Side-chain swaps in a minibinder against CutA

The binder covers a surface of the divalent-cation tolerance protein CutA, from Pseudonocardiaceae, made of an exposed strand, a neighboring helix and the stretch near the end of the chain. Acidic side chains lie there among small and branched hydrophobic ones.

Target sequence: MDYVVVTFTTDSKQLATTMAAEVASEECTCCTHIEGPIRRVHRWHGRQHASEQWRVEIEATADGADALVDHLTSHHQGEVHDLLVSDNIGHLAAGAAEPR

Starting minibinder, 93 residues: SEVIKSIRRISKAVKEKLKDYDVKMAEYFGEERHPLIVAAGDRYLVMLENGNIKVYRINGESFDLIEEENGEGKSDEELVKIIVKLAYKYLLN

Co-folded model of the target and the binder:
Amino acid sequence: MDYVVVTFTTDSKQLATTMAAEVASEECTCCTHIEGPIRRVHRWHGRQHASEQWRVEIEATADGADALVDHLTSHHQGEVHDLLVSDNIGHLAAGAAEPR
Amino acid sequence: SEVIKSIRRISKAVKEKLKDYDVKMAEYFGEERHPLIVAAGDRYLVMLENGNIKVYRINGESFDLIEEENGEGKSDEELVKIIVKLAYKYLLN
Repeated sequence: MDYVVVTFTTDSKQLATTMAAEVASEECTCCTHIEGPIRRVHRWHGRQHASEQWRVEIEATADGADALVDHLTSHHQGEVHDLLVSDNIGHLAAGAAEPR
Repeated sequence: SEVIKSIRRISKAVKEKLKDYDVKMAEYFGEERHPLIVAAGDRYLVMLENGNIKVYRINGESFDLIEEENGEGKSDEELVKIIVKLAYKYLLN
């Protein structure tokens, strides 16, 4: 069975932990990794801003990835950031998507 | 959501058509951009975004556009054929 990696970040610790619990009960997924809290610091208009995020990685079959992407984008769009489905080249996808 | 579903369908179809080769796929679903990329090795990638298909050469952390094909208005199946053609030209030779 071929697996892909579904990755996203969220400011919601509850979403991250809920997805781990829900995924663990599904046949189309294998492993979930949660990393966080991750402190993001960025500047906007000369001001420094900080936030906390959680990064979730889920190994899933192609059908499991379809279900995850549909669920996350339909029910949690405002809380889900940087949603990626990859064969371990997601860093290239993110880099290529950025403007010059 | 229908764009996201289309990207998933195209990605799976490309992966199936190229299953005999060591091709890797990635799809990014950001707020405004939803690129799909196809790569083999670390020198080139093929990207689909908004019906436009581009080939980039990877130069460390930068990407140089070397070819572009307009797929605007084409079906998922037509886009898959273009991506597979470019994969053979740049990724698998």

At the start, binder Met25, Glu27 and Phe29 pair backbone to backbone with target Asp87, Val85 and Leu83. From the binder's first helix, Arg8 and Lys12 form salt bridges with target Asp66, and Lys15 forms one with target Asp87.

Every structure and outcome here is computed, and none is measured. Each step alters the binder and is judged against the reference, the best design so far.

1. Would lysine 15 to histidine be predicted to mature affinity? No, predicted affinity stays flat, and the reference stands. This position in the binder's first helix gives up its salt bridge with target Asp87 and hydrogen-bonds to target Asp2, while binder Lys12 comes to rest against target Ala62. Either the new contacts compensate, or the original bridge adds little.

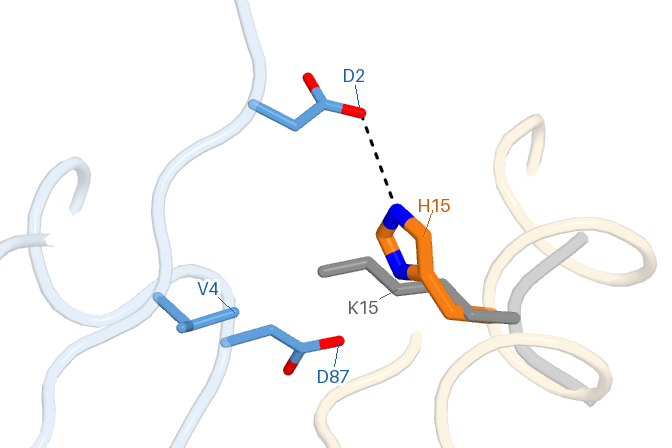
Lysine 15 to histidine, with the old side chain gray, the new one orange, and target Asp2, Val4 and Asp87 blue. Here and below, any dashes link polar atoms that lie close in one sampled model; the text follows the consensus of the predictions, so the two can differ.

2. True or false: arginine 8 to histidine with lysine 12 to isoleucine would be expected to favor binding. False; the pair is predicted to disfavor it and is dropped. In the reference, both helix residues bridge to target Asp66, and Arg8 also hydrogen-bonds to the backbone of target Ala62. The variant cannot be placed reliably on the target, so its contacts are unknown. Losing positive charge opposite an aspartate is a plausible cause.

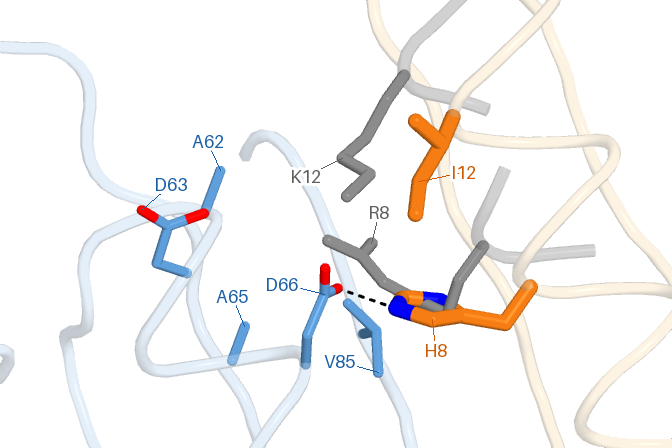
Arginine 8 to histidine and lysine 12 to isoleucine, near target Ala62, Asp63 and Asp66.

3. Does lysine 12 to serine with glutamate 27 to lysine weaken or strengthen the modelled grip? It weakens it, and neither swap is kept. The short serine loses the salt bridge to target Asp66. Lys27, on the binder's first strand, takes up that bridge and stays paired with target Val85. Binder Arg8 trades its bond to target Ala62 for the Asp66 backbone and a bridge to target Asp70, while binder Ile4 leaves target Thr73. Charge supplied from the strand apparently does not replace charge on the helix, though either swap could be responsible.

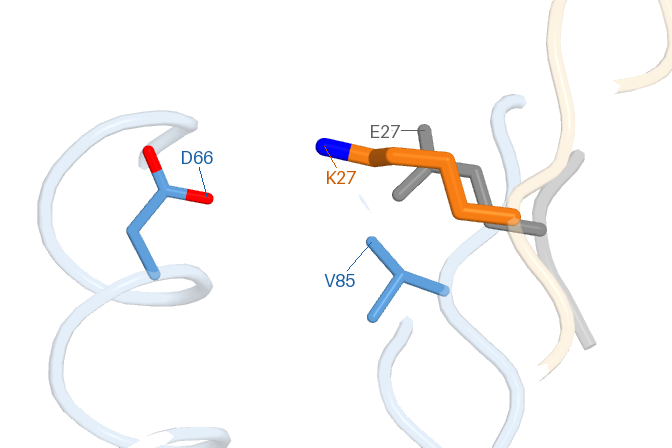
Glutamate 27 to lysine, with target Asp66 and Val85.

4. Would arginine 8 to histidine alone count as an affinity-maturing change? No, it erodes predicted affinity, so arginine stays. Histidine hydrogen-bonds to target Asp66, and binder Lys12 now also leans on that aspartate, but position 8 loses its salt bridge and its bond to the target Ala62 backbone. Histidine is shorter and mostly uncharged, which suggests that this site rewards reach and positive charge.

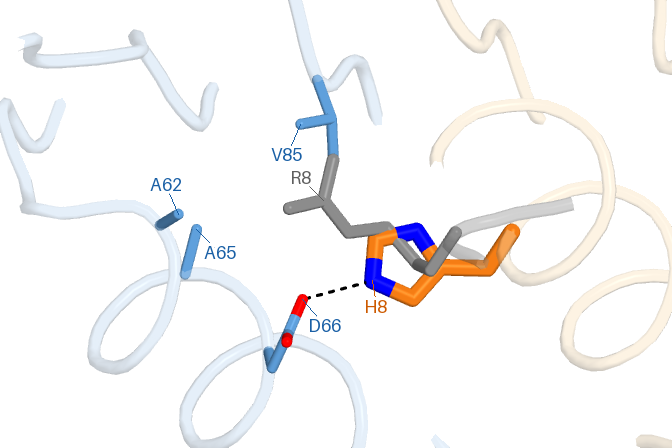
Arginine 8 to histidine, with target Ala62, Ala65, Asp66 and Val85.

5. True or false: proline 35 to glycine with alanine 39 to tyrosine would favor binding. True, by prediction, and this becomes the reference. Both sit on the binder's second strand. Ala39 only grazes target Ile89, whereas tyrosine lies against target Leu92; glycine gives up proline's contact with target Ala97. The binder shifts, losing the links from its Arg8, Ala26 and Tyr28 to target Ala62, Ile89 and Asp82, respectively. A ring covering hydrophobic surface is a likely benefit, but the two swaps cannot be credited separately.

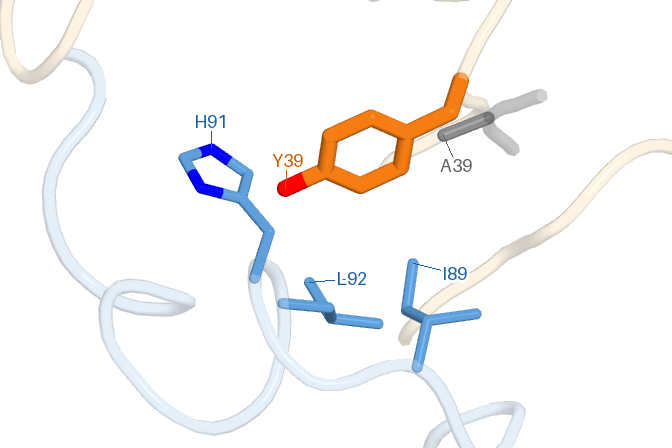
Alanine 39 to tyrosine, with target Ile89, His91 and Leu92.

6. Does tyrosine 39 to phenylalanine loosen or tighten the grip? Neither; the computed grip is essentially unchanged, and tyrosine is retained. Phenylalanine keeps the contact with target Leu92 and adds target Ile89 and Ala93. The hydroxyl therefore seems dispensable, with either ring suiting this hydrophobic patch.

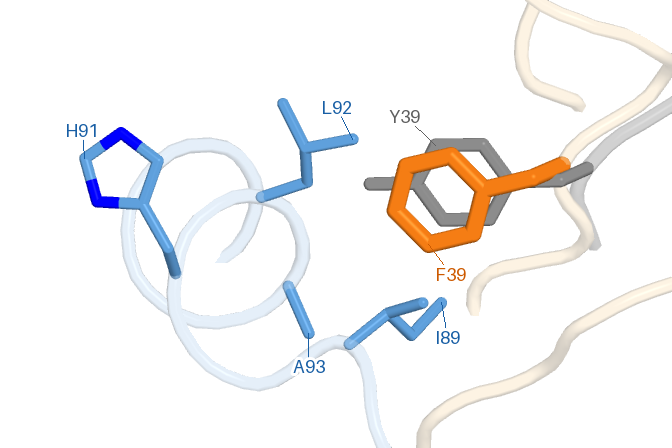
Tyrosine 39 to phenylalanine, with target Ile89, His91, Leu92 and Ala93.

7. Would phenylalanine 29 to valine mature affinity? No, it is predicted to erode affinity and is set aside. Valine preserves the first strand's backbone hydrogen bonding to target Leu83 but loses the ring's packing against that residue. The binder moves, and its Glu32 meets target Trp44. Valine generally suits strands, so the cost probably lies in its smaller hydrophobic surface.

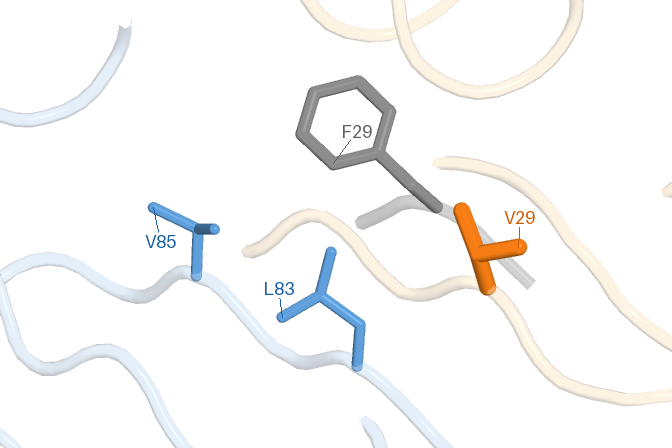
Phenylalanine 29 to valine, with target Leu83 and Val85.

8. True or false: tyrosine 28 to tryptophan with arginine 33 to tyrosine would favor binding. False; predicted binding suffers, and the reference is unchanged. On the first strand, Tyr28 only brushes target Leu83 and Leu84, while tryptophan presses against Leu84. In the following binder loop, Arg33 hydrogen-bonds to the backbone of target Ala97, but tyrosine finds no lasting partner. The binder also shifts. The lost bond, the added bulk or both may be to blame.

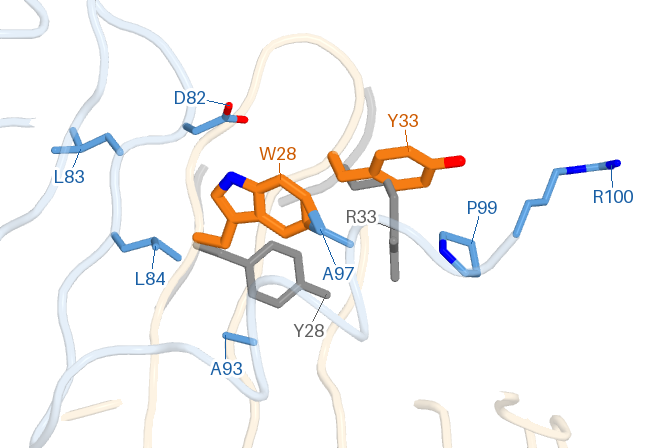
Tyrosine 28 to tryptophan and arginine 33 to tyrosine, with target Leu83, Leu84, Ala97 and their neighbors.

9. Does lysine 12 to glutamine with leucine 45 to tryptophan weaken or strengthen the grip? It weakens the predicted grip, and both are discarded. Glutamine reduces the salt bridge with target Asp66 to a hydrogen bond. On the third strand, tryptophan settles on target Ala96, replacing leucine's glancing contact with target Pro99. Each removal of the Lys12 charge has fared worse, which hints that it matters, although another swap has always come with it.

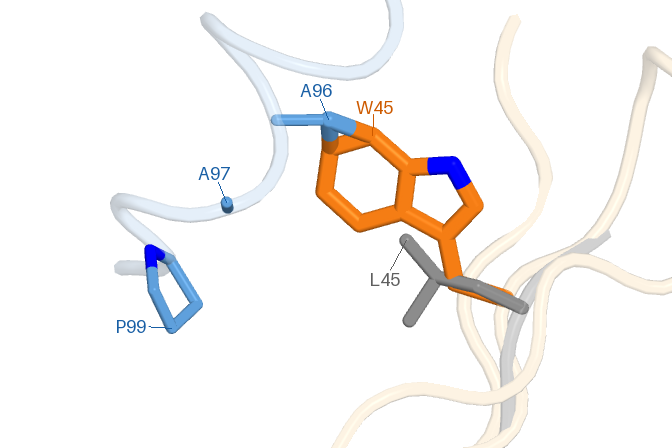
Leucine 45 to tryptophan, with target Ala96, Ala97 and Pro99.

10. Would glutamate 31 to tyrosine with tyrosine 39 to glutamate be an affinity-maturing change? No, computed affinity falls, and the pair is dropped. Binder Glu31, in a loop, skims target His81, and its replacement holds no stable contact. Glu39 still lies against target Leu92, but puts a charge where a ring covered a nonpolar side chain. That mismatch could explain the decline, though the loop swap may share in it.

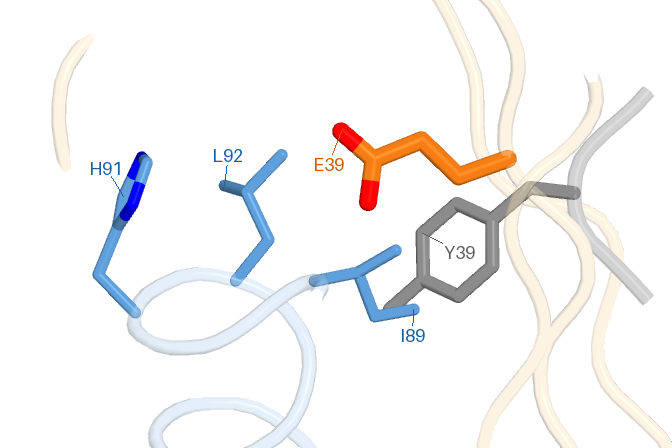
Tyrosine 39 to glutamate, with target Ile89, His91 and Leu92.

11. True or false: relative to the reference, tyrosine 28 to phenylalanine would favor binding. True; binding is predicted to improve, and the swap is carried forward. Both rings make only light contact with target Leu83 and Leu84, so the contacts do not explain the gain. One possibility is that the hydroxyl, whose hydrogen bond to target Asp82 disappears in step 5, is costly to shield from water without a partner.

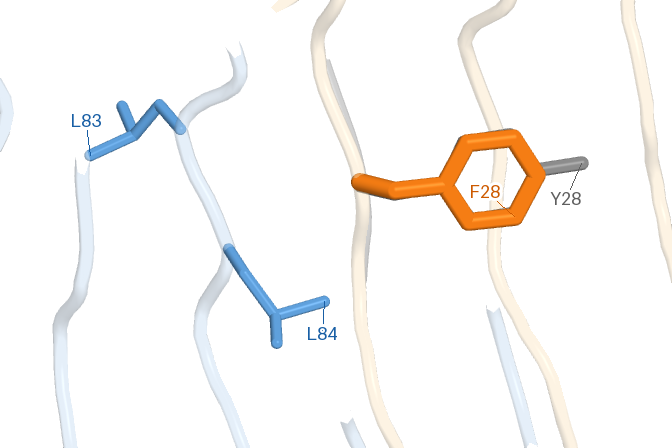
Tyrosine 28 to phenylalanine, with target Leu83 and Leu84.

12. Does lysine 12 to arginine with alanine 26 to histidine loosen or tighten the grip? It loosens the modelled grip, so neither is adopted. Arginine keeps the bridge to target Asp66. On the first strand, histidine keeps alanine's contact with target Ser86 and adds a hydrogen bond to it, while binder Ile37 reaches target Glu98. These added contacts leave the decline unexplained; perhaps one of the larger side chains fits only with strain.

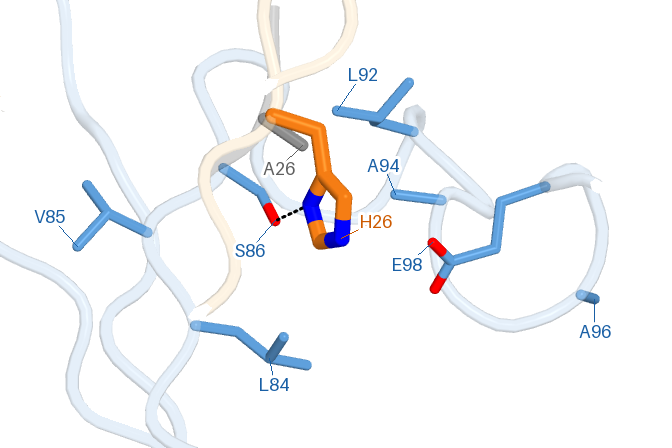
Alanine 26 to histidine, with target Leu84, Ser86, Leu92 and their neighbors.

13. Would methionine 25 to arginine with tyrosine 56 to phenylalanine mature affinity? Yes, it matures predicted affinity and gives a new reference. Arg25 retains the first strand's backbone bonds to target Asp87 and adds a salt bridge to it. On the fourth strand, Phe56 stays against target Pro99 and replaces tyrosine's hydrogen bond to the target Arg100 backbone with packing on that residue. Binder Ala26 loses contact with target Ser86. The new charge pair is an appealing explanation, but neither swap is tested alone.

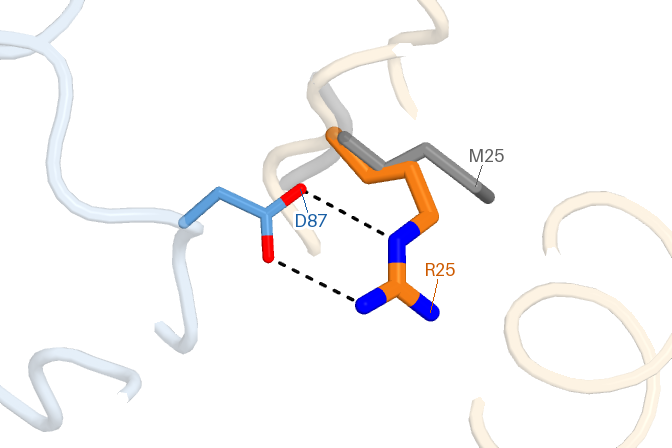
Methionine 25 to arginine, with target Asp87.

14. True or false: glycine 30 to serine would favor binding. False; predicted binding is about the same, and glycine stays. In the loop after the first strand, serine turns a faint contact with target Asp82 into closer packing. So small an addition, with no hydrogen bond to the target, seems to count for little.

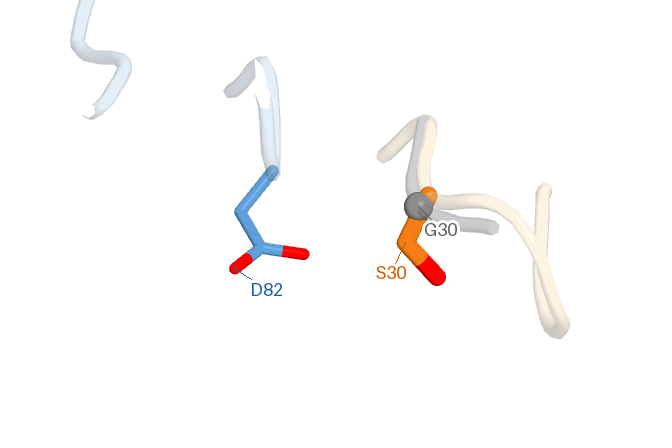
Glycine 30 to serine, with target Asp82.

15. Does glutamate 16 to lysine weaken or strengthen the grip? Neither; the predicted grip hardly changes, and the reference stands. This position is on the binder's first helix, but neither side chain engages the target steadily. Positive charge appears to offer little without an acidic partner in reach.

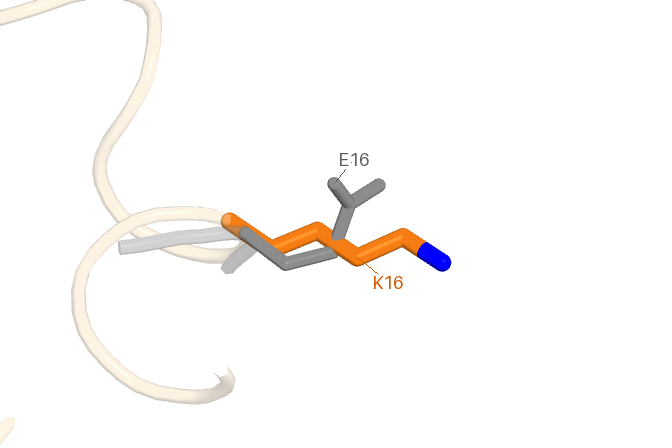
Glutamate 16 to lysine, with no target residue near enough to be drawn.

16. Would glycine 30 to serine with histidine 34 to serine be considered affinity-maturing? No, computed affinity stays flat, and the pair is not kept. Here Ser30, like glycine, merely grazes target Asp82. Position 34, on the binder's second strand, has no lasting target contact before or after, consistent with the lack of effect.

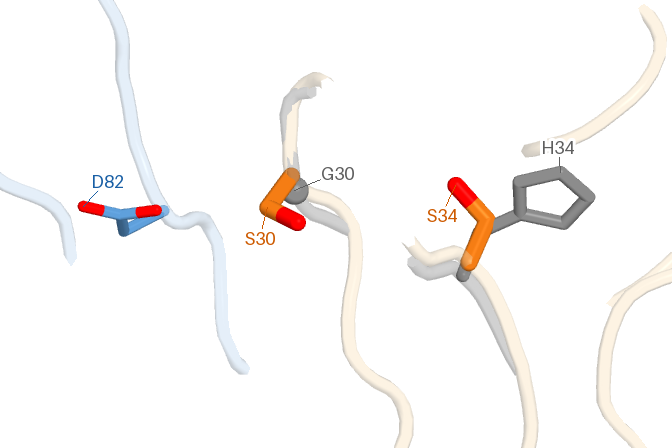
Glycine 30 to serine and histidine 34 to serine, with target Asp82.

The best design is the reference from step 13, which is predicted to bind far better than the start. It carries methionine 25 to arginine, tyrosine 28 to phenylalanine, proline 35 to glycine, alanine 39 to tyrosine and tyrosine 56 to phenylalanine.

Final sequence: SEVIKSIRRISKAVKEKLKDYDVKRAEFFGEERHGLIVYAGDRYLVMLENGNIKVFRINGESFDLIEEENGEGKSDEELVKIIVKLAYKYLLN

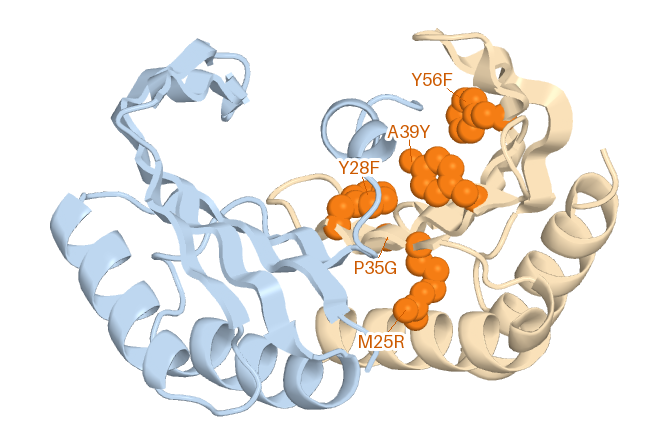
The final complex, with the target pale blue, the binder pale orange and the side chains that differ from the start as orange spheres.

The predictions favor a binder whose strand pairs, through positions 25, 27 and 29, with target Asp87, Val85 and Leu83. Around that pairing they favor long, positive side chains: binder Arg8 and Lys12 facing target Asp66, and binder Arg25 facing target Asp87. Binder Lys15 also bridges to Asp87, though histidine serves about as well.

They also favor aromatic rings on the binder: phenylalanine at 28 and 29, and tyrosine or phenylalanine at 39, over target Ile89 and Leu92. In the final model, binder Leu45, Met47, Phe56 and Phe63 gather around target Pro99, binder Arg33 hydrogen-bonds to the nearby target backbone, and binder Glu31 bridges to target Arg40.

The clearest things to avoid in the binder are histidine at 8 and valine at 29. On the weaker evidence of paired swaps, the predictions also discourage an uncharged residue at 12, an acid at 39, the loss of Arg33, and extra bulk at 26, 28 or 45, even where that bulk adds contacts.